Nanobody substitutions against a peptidase A2 domain-containing protein

The target is a peptidase A2 domain-containing protein from Bacteroidota, possibly a single domain of it.

Target sequence: MAKIPVELIELEHHNYHLLVQGKFEDGEKGYWIIDTGASKTVFDKKLEQYYTLVEPASDEEYQSAGISEGMVETGVGELQAMAFGKLKIKAQKVALINLEHVNEIYRKYRDVRICGLLGSDLLKKYQCVIDYKYETISFSRPRK

Starting nanobody, numbered sequentially along the chain: EVQLVESGGGLVQAGGSLRLSCVASGINLEDRALAWYRQPPGNERDWVATILPGLRFYADSVKGRFTVSRDNAKNTLYLQMNSLEPEDTATYYCWDSDFNIWGQGTLVTVSS

The predicted pose of the binder on its target:
């Protein structure tokens, strides 16, 4: 288990966000918004050095997923392993969104760079506990 | 071809409500960062609201009165505007961050 601090930020009246810092394999750090309302973890599309693009679905995958042919979908990347405190998060698939606009909004409140949103997929996998009282998040190794 | 088309603008009395729609074609709006902007007559374009998966952001001037939402089944972005004021008069635009594409705009006029 790794327990690390989060930063509680109020953007507009009563709109509270939690930020947590992660570390990439090259030693660079990035801030993540904890986003329990997102089913899928999001990463900044512009940070190309930290992910590889996942190829578009094949015809078989289109049929099983029910995706309409010819519709442009949000990109998916394979994000490299990274660390939150002492716990290493394995490489995983993430949705790719250009977060430049989000960072423009955030700059009004904090001088930080947002690199992604931690969604329910990751939060559940690592059995996360979000503690507003002590302003921490804990990560635990995935259960079998 | 990716296109965004706004609709729902019109003339409304102060205190009234309107719902704007932005219908997308050629692009799936699910899991995207999308925004509403507005341009008052004779002024620069101002940010109004942004929606991401699980998150919504609002300009201070519209907080509590406007709600941004998305209906993935209809591939449509919405802006619900309540308690409208004359200073809300503007052309409203929807915007997709990844493609940096704007709709044509829909005019909202709020009379006192």
């Amino acid at each position: 288990m790794a327990k690390i601090p989060v930063e509680l930020i109020e953007l507009e009246h009563h709109n509270y966000h939690l930020l947590v810092q992660g570390k990439f394999e090259d030693g660079e750090k990035g801030y993540w918004i904890i986003d329990t309302g997102a089913s899928k973890t999001v990463f900044d599309k512009k940070l190309e050095q930290y992910y590889t693009l996942v190829e578009p679905a094949s015809d078989e995958e289109y049929q099983s997923a029910g995706i309409s042919e010819g519709m442009v979908e949000t990109g998916v990347g394979e994000l490299q392993a990274m660390a939150f405190g002492k716990l290493k998060i394995k490489a995983q698939k993430v949705a790719l969104i250009n977060l430049e606009h989000v960072n423009e909004i955030y700059r009004k409140y904090r001088d930080v760079r947002i690199c992604g949103l931690l969604g329910s997929d990751l939060l559940k996998k690592y059995q996360c506990v979000i503690d507003y009282k002590y302003e921490t998040i804990s990560f635990s190794r995935p259960r079998k | 071809e990716v296109q965004l088309v706004e609709s729902g603008g019109g003339l409304v009395q102060a205190g009234g409500s309107l719902r704007l729609s932005c219908v997308a074609s050629g692009i799936n709006l699910e899991d995207r960062a999308l925004a509403w902007y507005r341009q008052p007559p004779g002024n620069e374009r101002d940010w109004v609201a942004t929606i991401l998966p699980g998150l919504r952001f609002y300009a201070d001037s519209v907080k509590g009165r406007f709600t941004v939402s998305r209906d993935n089944a209809k591939n449509t972005l919405y802006l619900q505007m309540n308690s409208l004021e004359p200073e809300d008069t503007a052309t409203y635009y929807c915007w997709d961050s990844d493609f940096n594409i704007w709709g044509q705009g829909t005019l909202v006029t709020v009379s006192s």

Nothing here was measured: all structures and outcomes are computed predictions.

1. What does Arg32Tyr + Thr50Tyr + Gly54Thr do to the starting baseline, where CDR2's Thr50 hydrogen-bonds to target His101 and meets Ile105, while Gly54 and CDR1's Arg32 only graze the target? Computed binding goes down sharply, leaving no reliable pose. Tyrosine at 50 may be too bulky beside the target helix, though no substitution is tested alone.

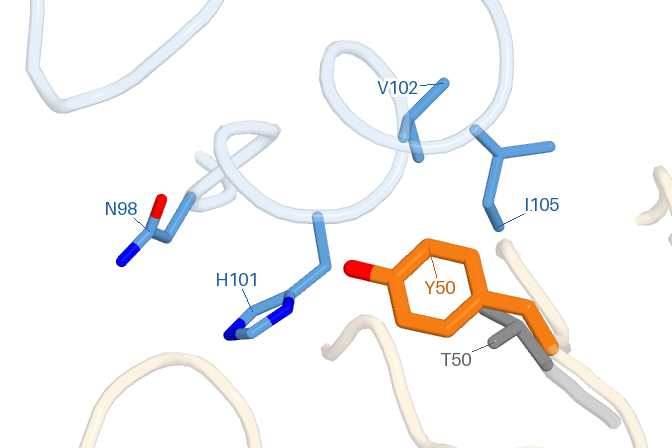
Thr50Tyr near target His101 and Ile105, with the old side chain gray, the new orange and target residues blue. Dashes in these pictures mark polar contacts in a single prediction; the text follows the consensus of the predictions, so the two can differ.

2. Binder Phe57 nestles among target Leu11, His17, Ile105 and Tyr106, and its CDR2 neighbor Tyr58 rests on target Glu12. How does Arg32Thr + Phe57Val + Tyr58Asn fare? It underperforms badly in silico and cannot be placed with confidence. Valine probably underfills the largely hydrophobic patch that the ring covers.

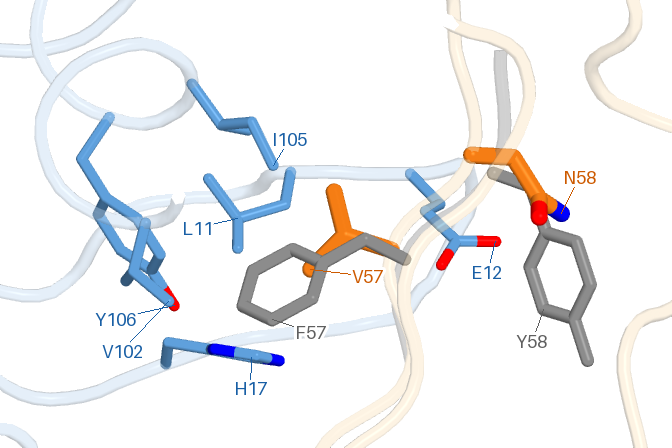
Phe57Val + Tyr58Asn beside target Leu11, Glu12, His17, Ile105 and Tyr106.

3. What follows Asp31Glu + Pro53Lys + Gly54Ser + Ser97His, when Asp31 contacts target Thr74, Pro53 contacts target Ile97, and Gly54 and CDR3's Ser97 hardly engage? Computed binding goes up, making this the baseline. Glu31 stays on target Thr74, Lys53 lies against target Ala38, Val42 and Leu117, Ser54 hydrogen-bonds to target Asp35, and His97 reaches target Asn98, Glu100 and His101. Binder Asp98 also gains a salt bridge to target Lys45. Added packing and polar pairing plausibly share the credit.

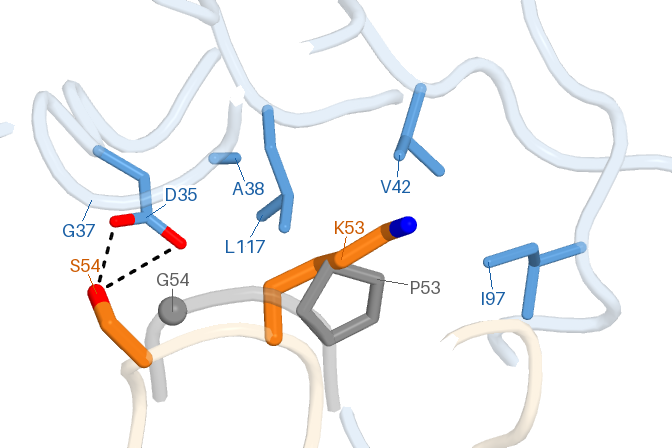
Pro53Lys + Gly54Ser with target Asp35, Ala38, Val42 and Leu117.

4. Binder Leu52 sits against target Ile97 and Leu117, while CDR1's Ile27 skims target Val72. What comes of Ile27Val + Leu52Tyr + Phe57Met + Asp98Glu, which also alters the ring at 57 and the salt-bridging acid? Computed binding drops steeply, with no dependable pose. Crowding at 52 or loss of that ring could be responsible.

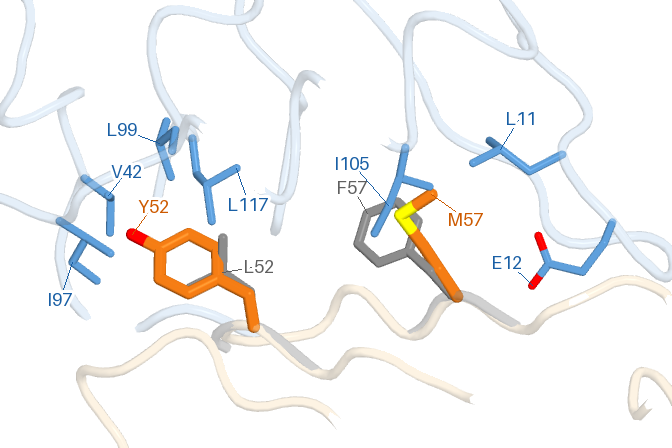
Leu52Tyr + Phe57Met overlaid on the baseline pose, near target Leu11, Ile97, Ile105 and Leu117.

5. How does Glu31Tyr + Ala33Pro + Leu55His + Trp95Tyr compare, given that Leu55 touches target His17, Ile33, Asp35 and Leu117, and Trp95 touches target His101? It greatly underperforms in silico. Tyr31 spreads onto target Lys40 and Met71, Pro33 meets target Ile97, and His55 hydrogen-bonds to target Asp35. However, His55 leaves target Leu117 and Tyr95 has no stable partner, so lost hydrophobic packing may outweigh the additions.

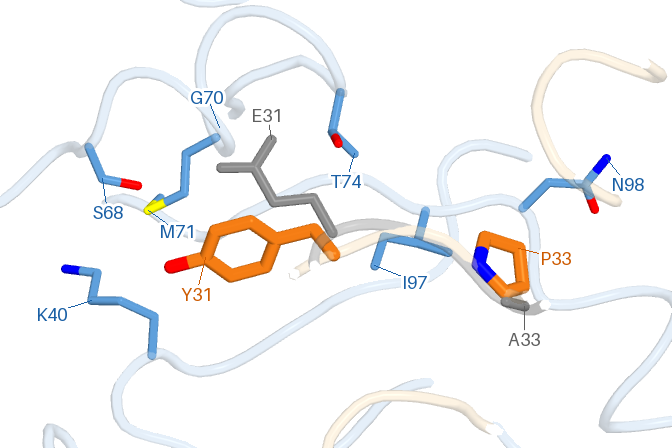
Glu31Tyr + Ala33Pro near target Lys40, Met71, Thr74 and Ile97.

6. What happens with Leu55Val + Phe57Tyr + Tyr58Lys, at CDR2 positions facing target Ile33, Ile105 and Glu12, respectively? Computed binding goes far down, and the pose is uncertain. Valine may reach too little of the surface, and tyrosine's hydroxyl may sit poorly among nonpolar neighbors.

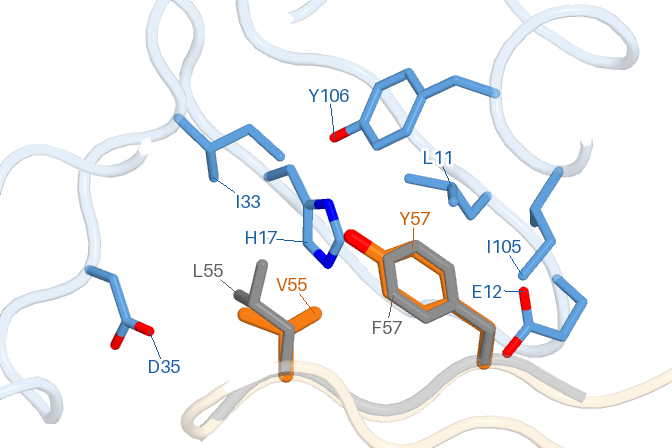
Leu55Val + Phe57Tyr overlaid on the baseline pose, near target Leu11, His17, Ile33 and Ile105.

7. Binder Lys53 and Leu55 share target Leu117, and binder Asp98 pairs with target Lys45. Where does Lys53Met + Leu55Tyr + Asp98Trp lead? The variant underperforms severely in silico, without a trustworthy pose. The large rings may not fit, and tryptophan cannot form a salt bridge.

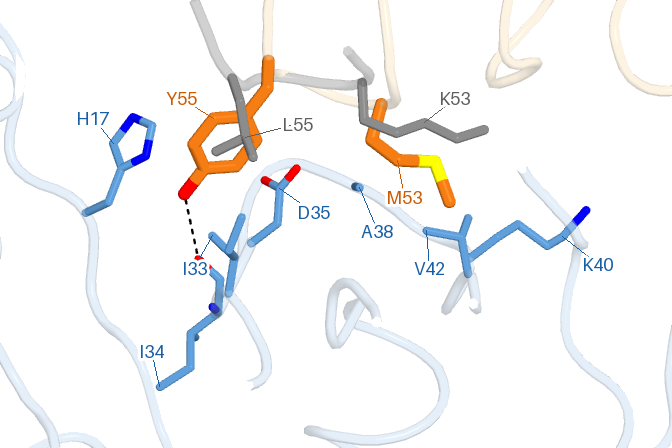
Lys53Met + Leu55Tyr beside target His17, Ile33, Asp35, Ala38 and Val42.

8. What is the effect of Thr50Ile + Ser54Gly + Asp98Trp, replacing residues that hydrogen-bond to target His101, Asp35 and Asn98, respectively? Computed binding falls a long way, and no convincing complex emerges. None of the replacements keeps the original hydroxyl or carboxylate, which suggests a loss of polar anchoring.

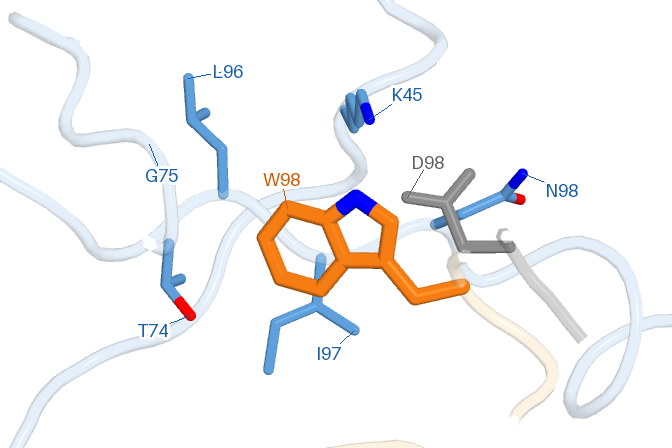
Asp98Trp overlaid on the baseline pose, near target Lys45, Thr74 and Asn98.

9. Does Ser54Thr + Phe57Met + Tyr58Arg + Asp98Ile help or hurt at positions contacting target Asp35, Tyr106, Glu12 and Lys45, respectively? It underperforms by a wide margin in silico, and the nanobody shifts. Thr54 keeps the bonds to target Asp35, and Arg58 forms a salt bridge with target Glu12. The likelier costs are Met57 losing target His17 and Tyr106, and Ile98 abandoning target Lys45.

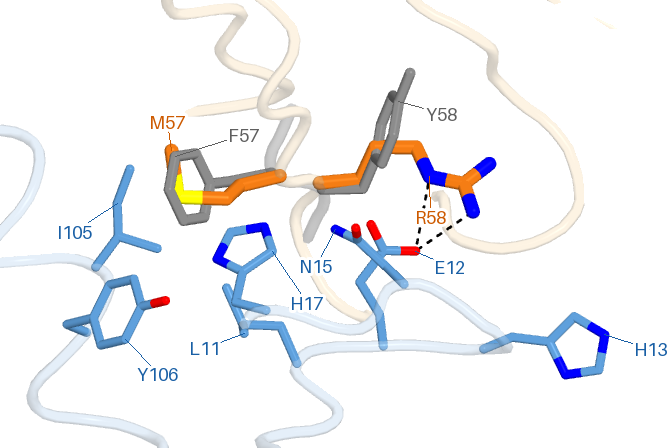
Phe57Met + Tyr58Arg with target Leu11, Glu12, His17 and Tyr106.

10. Binder Arg56 bonds through its backbone to target Asn15, Asp98 engages target Lys45 and Asn98, and CDR3's Phe99 covers target Val72. What does Arg56Thr + Asp98Glu + Phe99Leu bring? It outperforms the baseline in silico and replaces it. Thr56 and Leu99 keep the same partners, Glu98 retains the salt bridge and now lies along target Lys45, and binder His97 gains a hydrogen bond to target Asn98's backbone. The longer acid may seat CDR3 better, though its contribution is not isolated.

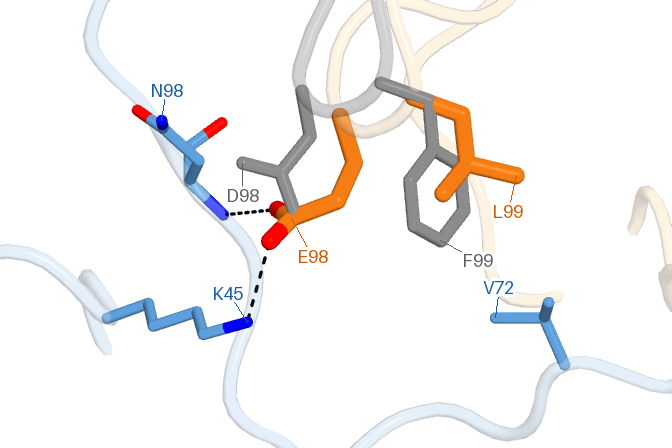
Asp98Glu + Phe99Leu beside target Lys45, Val72 and Asn98.

11. How about Lys53Arg + Thr56Ile + Glu98Asn + Leu99Tyr, where the old residues meet target Val42, Asn15, Lys45 and Val72, respectively? Computed binding goes down heavily. Arg53 and Ile56 preserve their contacts, but Asn98 and Tyr99 in the binder merely brush the target, and binder Gly26 loses its backbone bond to target Val72. A loosened CDR3 is a reasonable explanation.

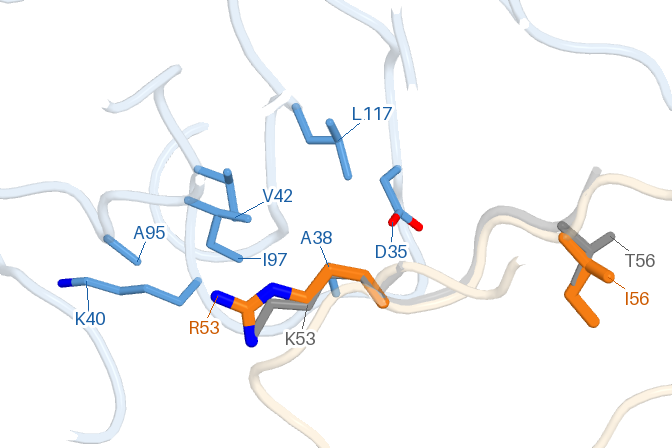
Lys53Arg + Thr56Ile with target Ala38, Val42 and Leu117.

12. Binder Ile27 is peripheral, Leu52 meets target Ile97 and Leu117, and His97 meets target Asn98, Glu100 and His101. What results from Ile27Thr + Leu52Phe + His97Arg? In silico, it strongly underperforms. Thr27 hydrogen-bonds to target Glu73, Phe52 adds target Val42, Leu99 and Val102, and Arg97 forms salt bridges with target Glu100 and Glu104. Yet CDR1 loses backbone bonds to target Val72 and Thr74, so the gains may come at that loop's expense.

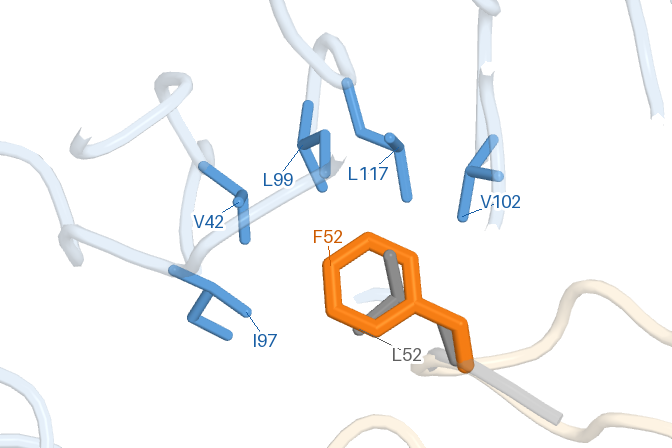
Leu52Phe among target Val42, Ile97, Leu99, Val102 and Leu117.

13. What does Ala33Val + Leu34Val + Thr56Ile + His97Ser do, when the CDR1 pair has no lasting target contact, Thr56 bonds to target Asn15, and His97 leans on the target helix? Computed binding is essentially unchanged, and the baseline stays. Ile56 keeps the backbone bond, Val34 remains unengaged and Ser97 nearly loses touch. Val33 now meets target His101 and Val102, perhaps compensating.

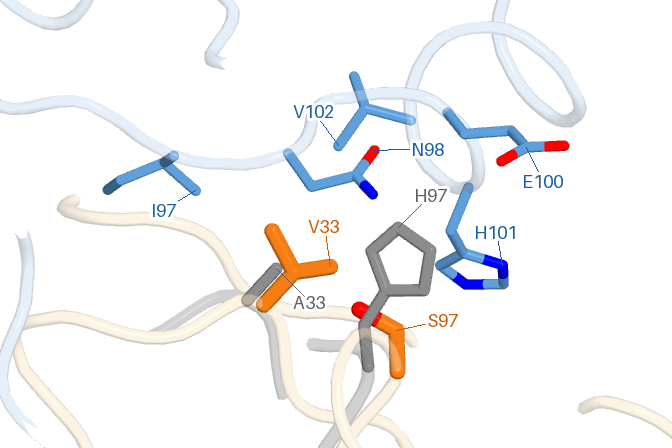
Ala33Val + His97Ser near target Asn98, Glu100, His101 and Val102.

14. Binder Gly26 pairs backbone to backbone with target Val72, while Leu52 and Phe57 cover hydrophobic surface around target Leu117 and Ile105. How does Gly26Ala + Leu52Phe + Phe57Val perform? Computed binding plunges, and the placement is unreliable. Enlarging one central side chain while shrinking another probably spoils the fit.

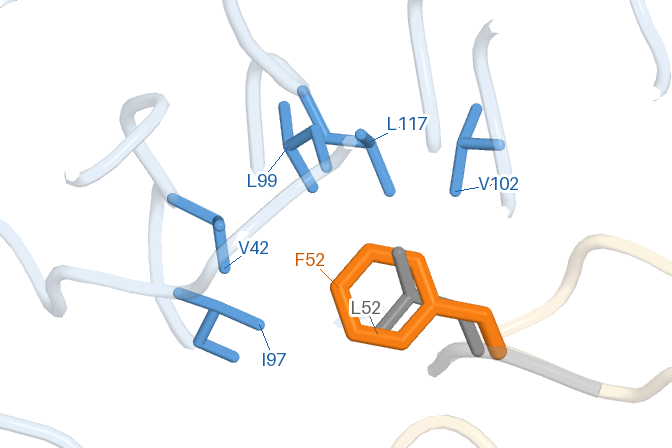
Leu52Phe beside target Val42, Ile97 and Leu117.

15. What follows Gly26Leu + Arg32Leu + Thr50Gly + Lys53Gln, given that Gly26 bonds to target Val72, Arg32 grazes target Thr74, Thr50 bonds to target His101, and Lys53 touches target Val42? It underperforms substantially in silico, in an altered pose. Gln53 keeps its packing and bonds to target Lys40's backbone, but Leu26 loses the backbone pairing, and Leu32 and Gly50 make no persistent contact. The losses at 26 and 50 seem the likeliest causes.

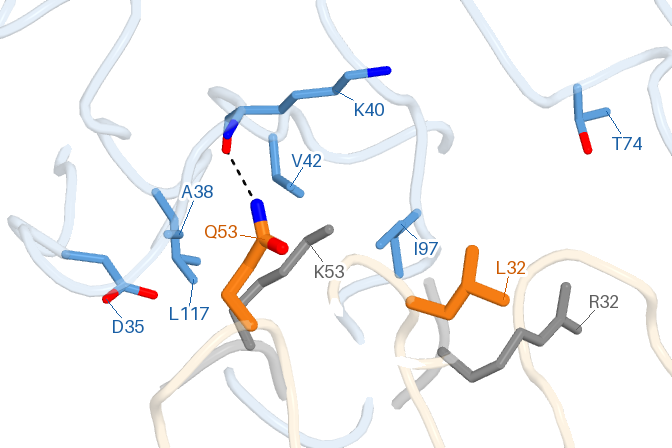
Arg32Leu + Lys53Gln with target Ala38, Lys40, Val42 and Thr74.

16. How does Gly26Ala + Leu55Ile + Tyr58Asp fare at positions contacting target Val72, the His17 and Ile33 surface, and Glu12, respectively? Computed binding holds about level, so the baseline is kept. Ala26 preserves the backbone bond, and Ile55 loses target His17 but retains Ile33, Asp35 and Leu117. Asp58 scarcely reaches target Glu12, suggesting that the ring at 58 is dispensable here.

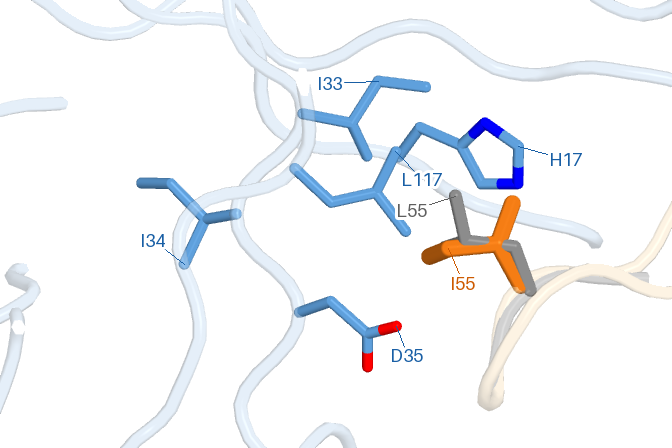
Leu55Ile beside target His17, Ile33, Asp35 and Leu117.

The best design combines rounds 3 and 10, carrying Asp31Glu + Pro53Lys + Gly54Ser + Arg56Thr + Ser97His + Asp98Glu + Phe99Leu. It far outperforms the start in silico, with a confidently predicted interface.

Final sequence: EVQLVESGGGLVQAGGSLRLSCVASGINLEERALAWYRQPPGNERDWVATILKSLTFYADSVKGRFTVSRDNAKNTLYLQMNSLEPEDTATYYCWDHELNIWGQGTLVTVSS

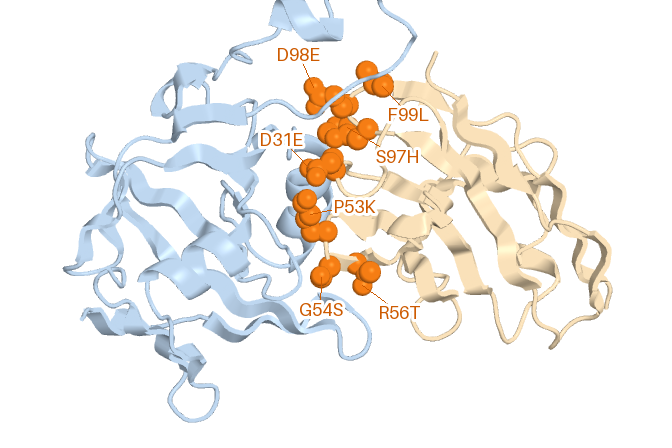
The final complex, target pale blue and binder pale orange, with side chains that differ from the start as orange spheres.

The predictions favor an interface carried by the binder's CDR2, although grouped substitutions make each preference an inference. They favor a small hydroxyl side chain at 50 for target His101, leucine at 52, lysine's long chain at 53, a hydroxyl at 54 for target Asp35, leucine or isoleucine at 55, and phenylalanine at 57 between target Leu11 and the helix bearing Ile105. In CDR3 they favor an acid at 98 for target Lys45 and a nonpolar residue at 99 for target Val72, with binder Trp95 and the more replaceable His97 against target His101. Glycine or alanine at 26 preserves CDR1's backbone pairing, while 56 and 58 allow some variety.

The changes to avoid, by these predictions, are rings at 52 or 55, replacement of Thr50 or Phe57, and loss of the charge at 98. Extra contacts do not appear to rescue a design that gives up these anchors.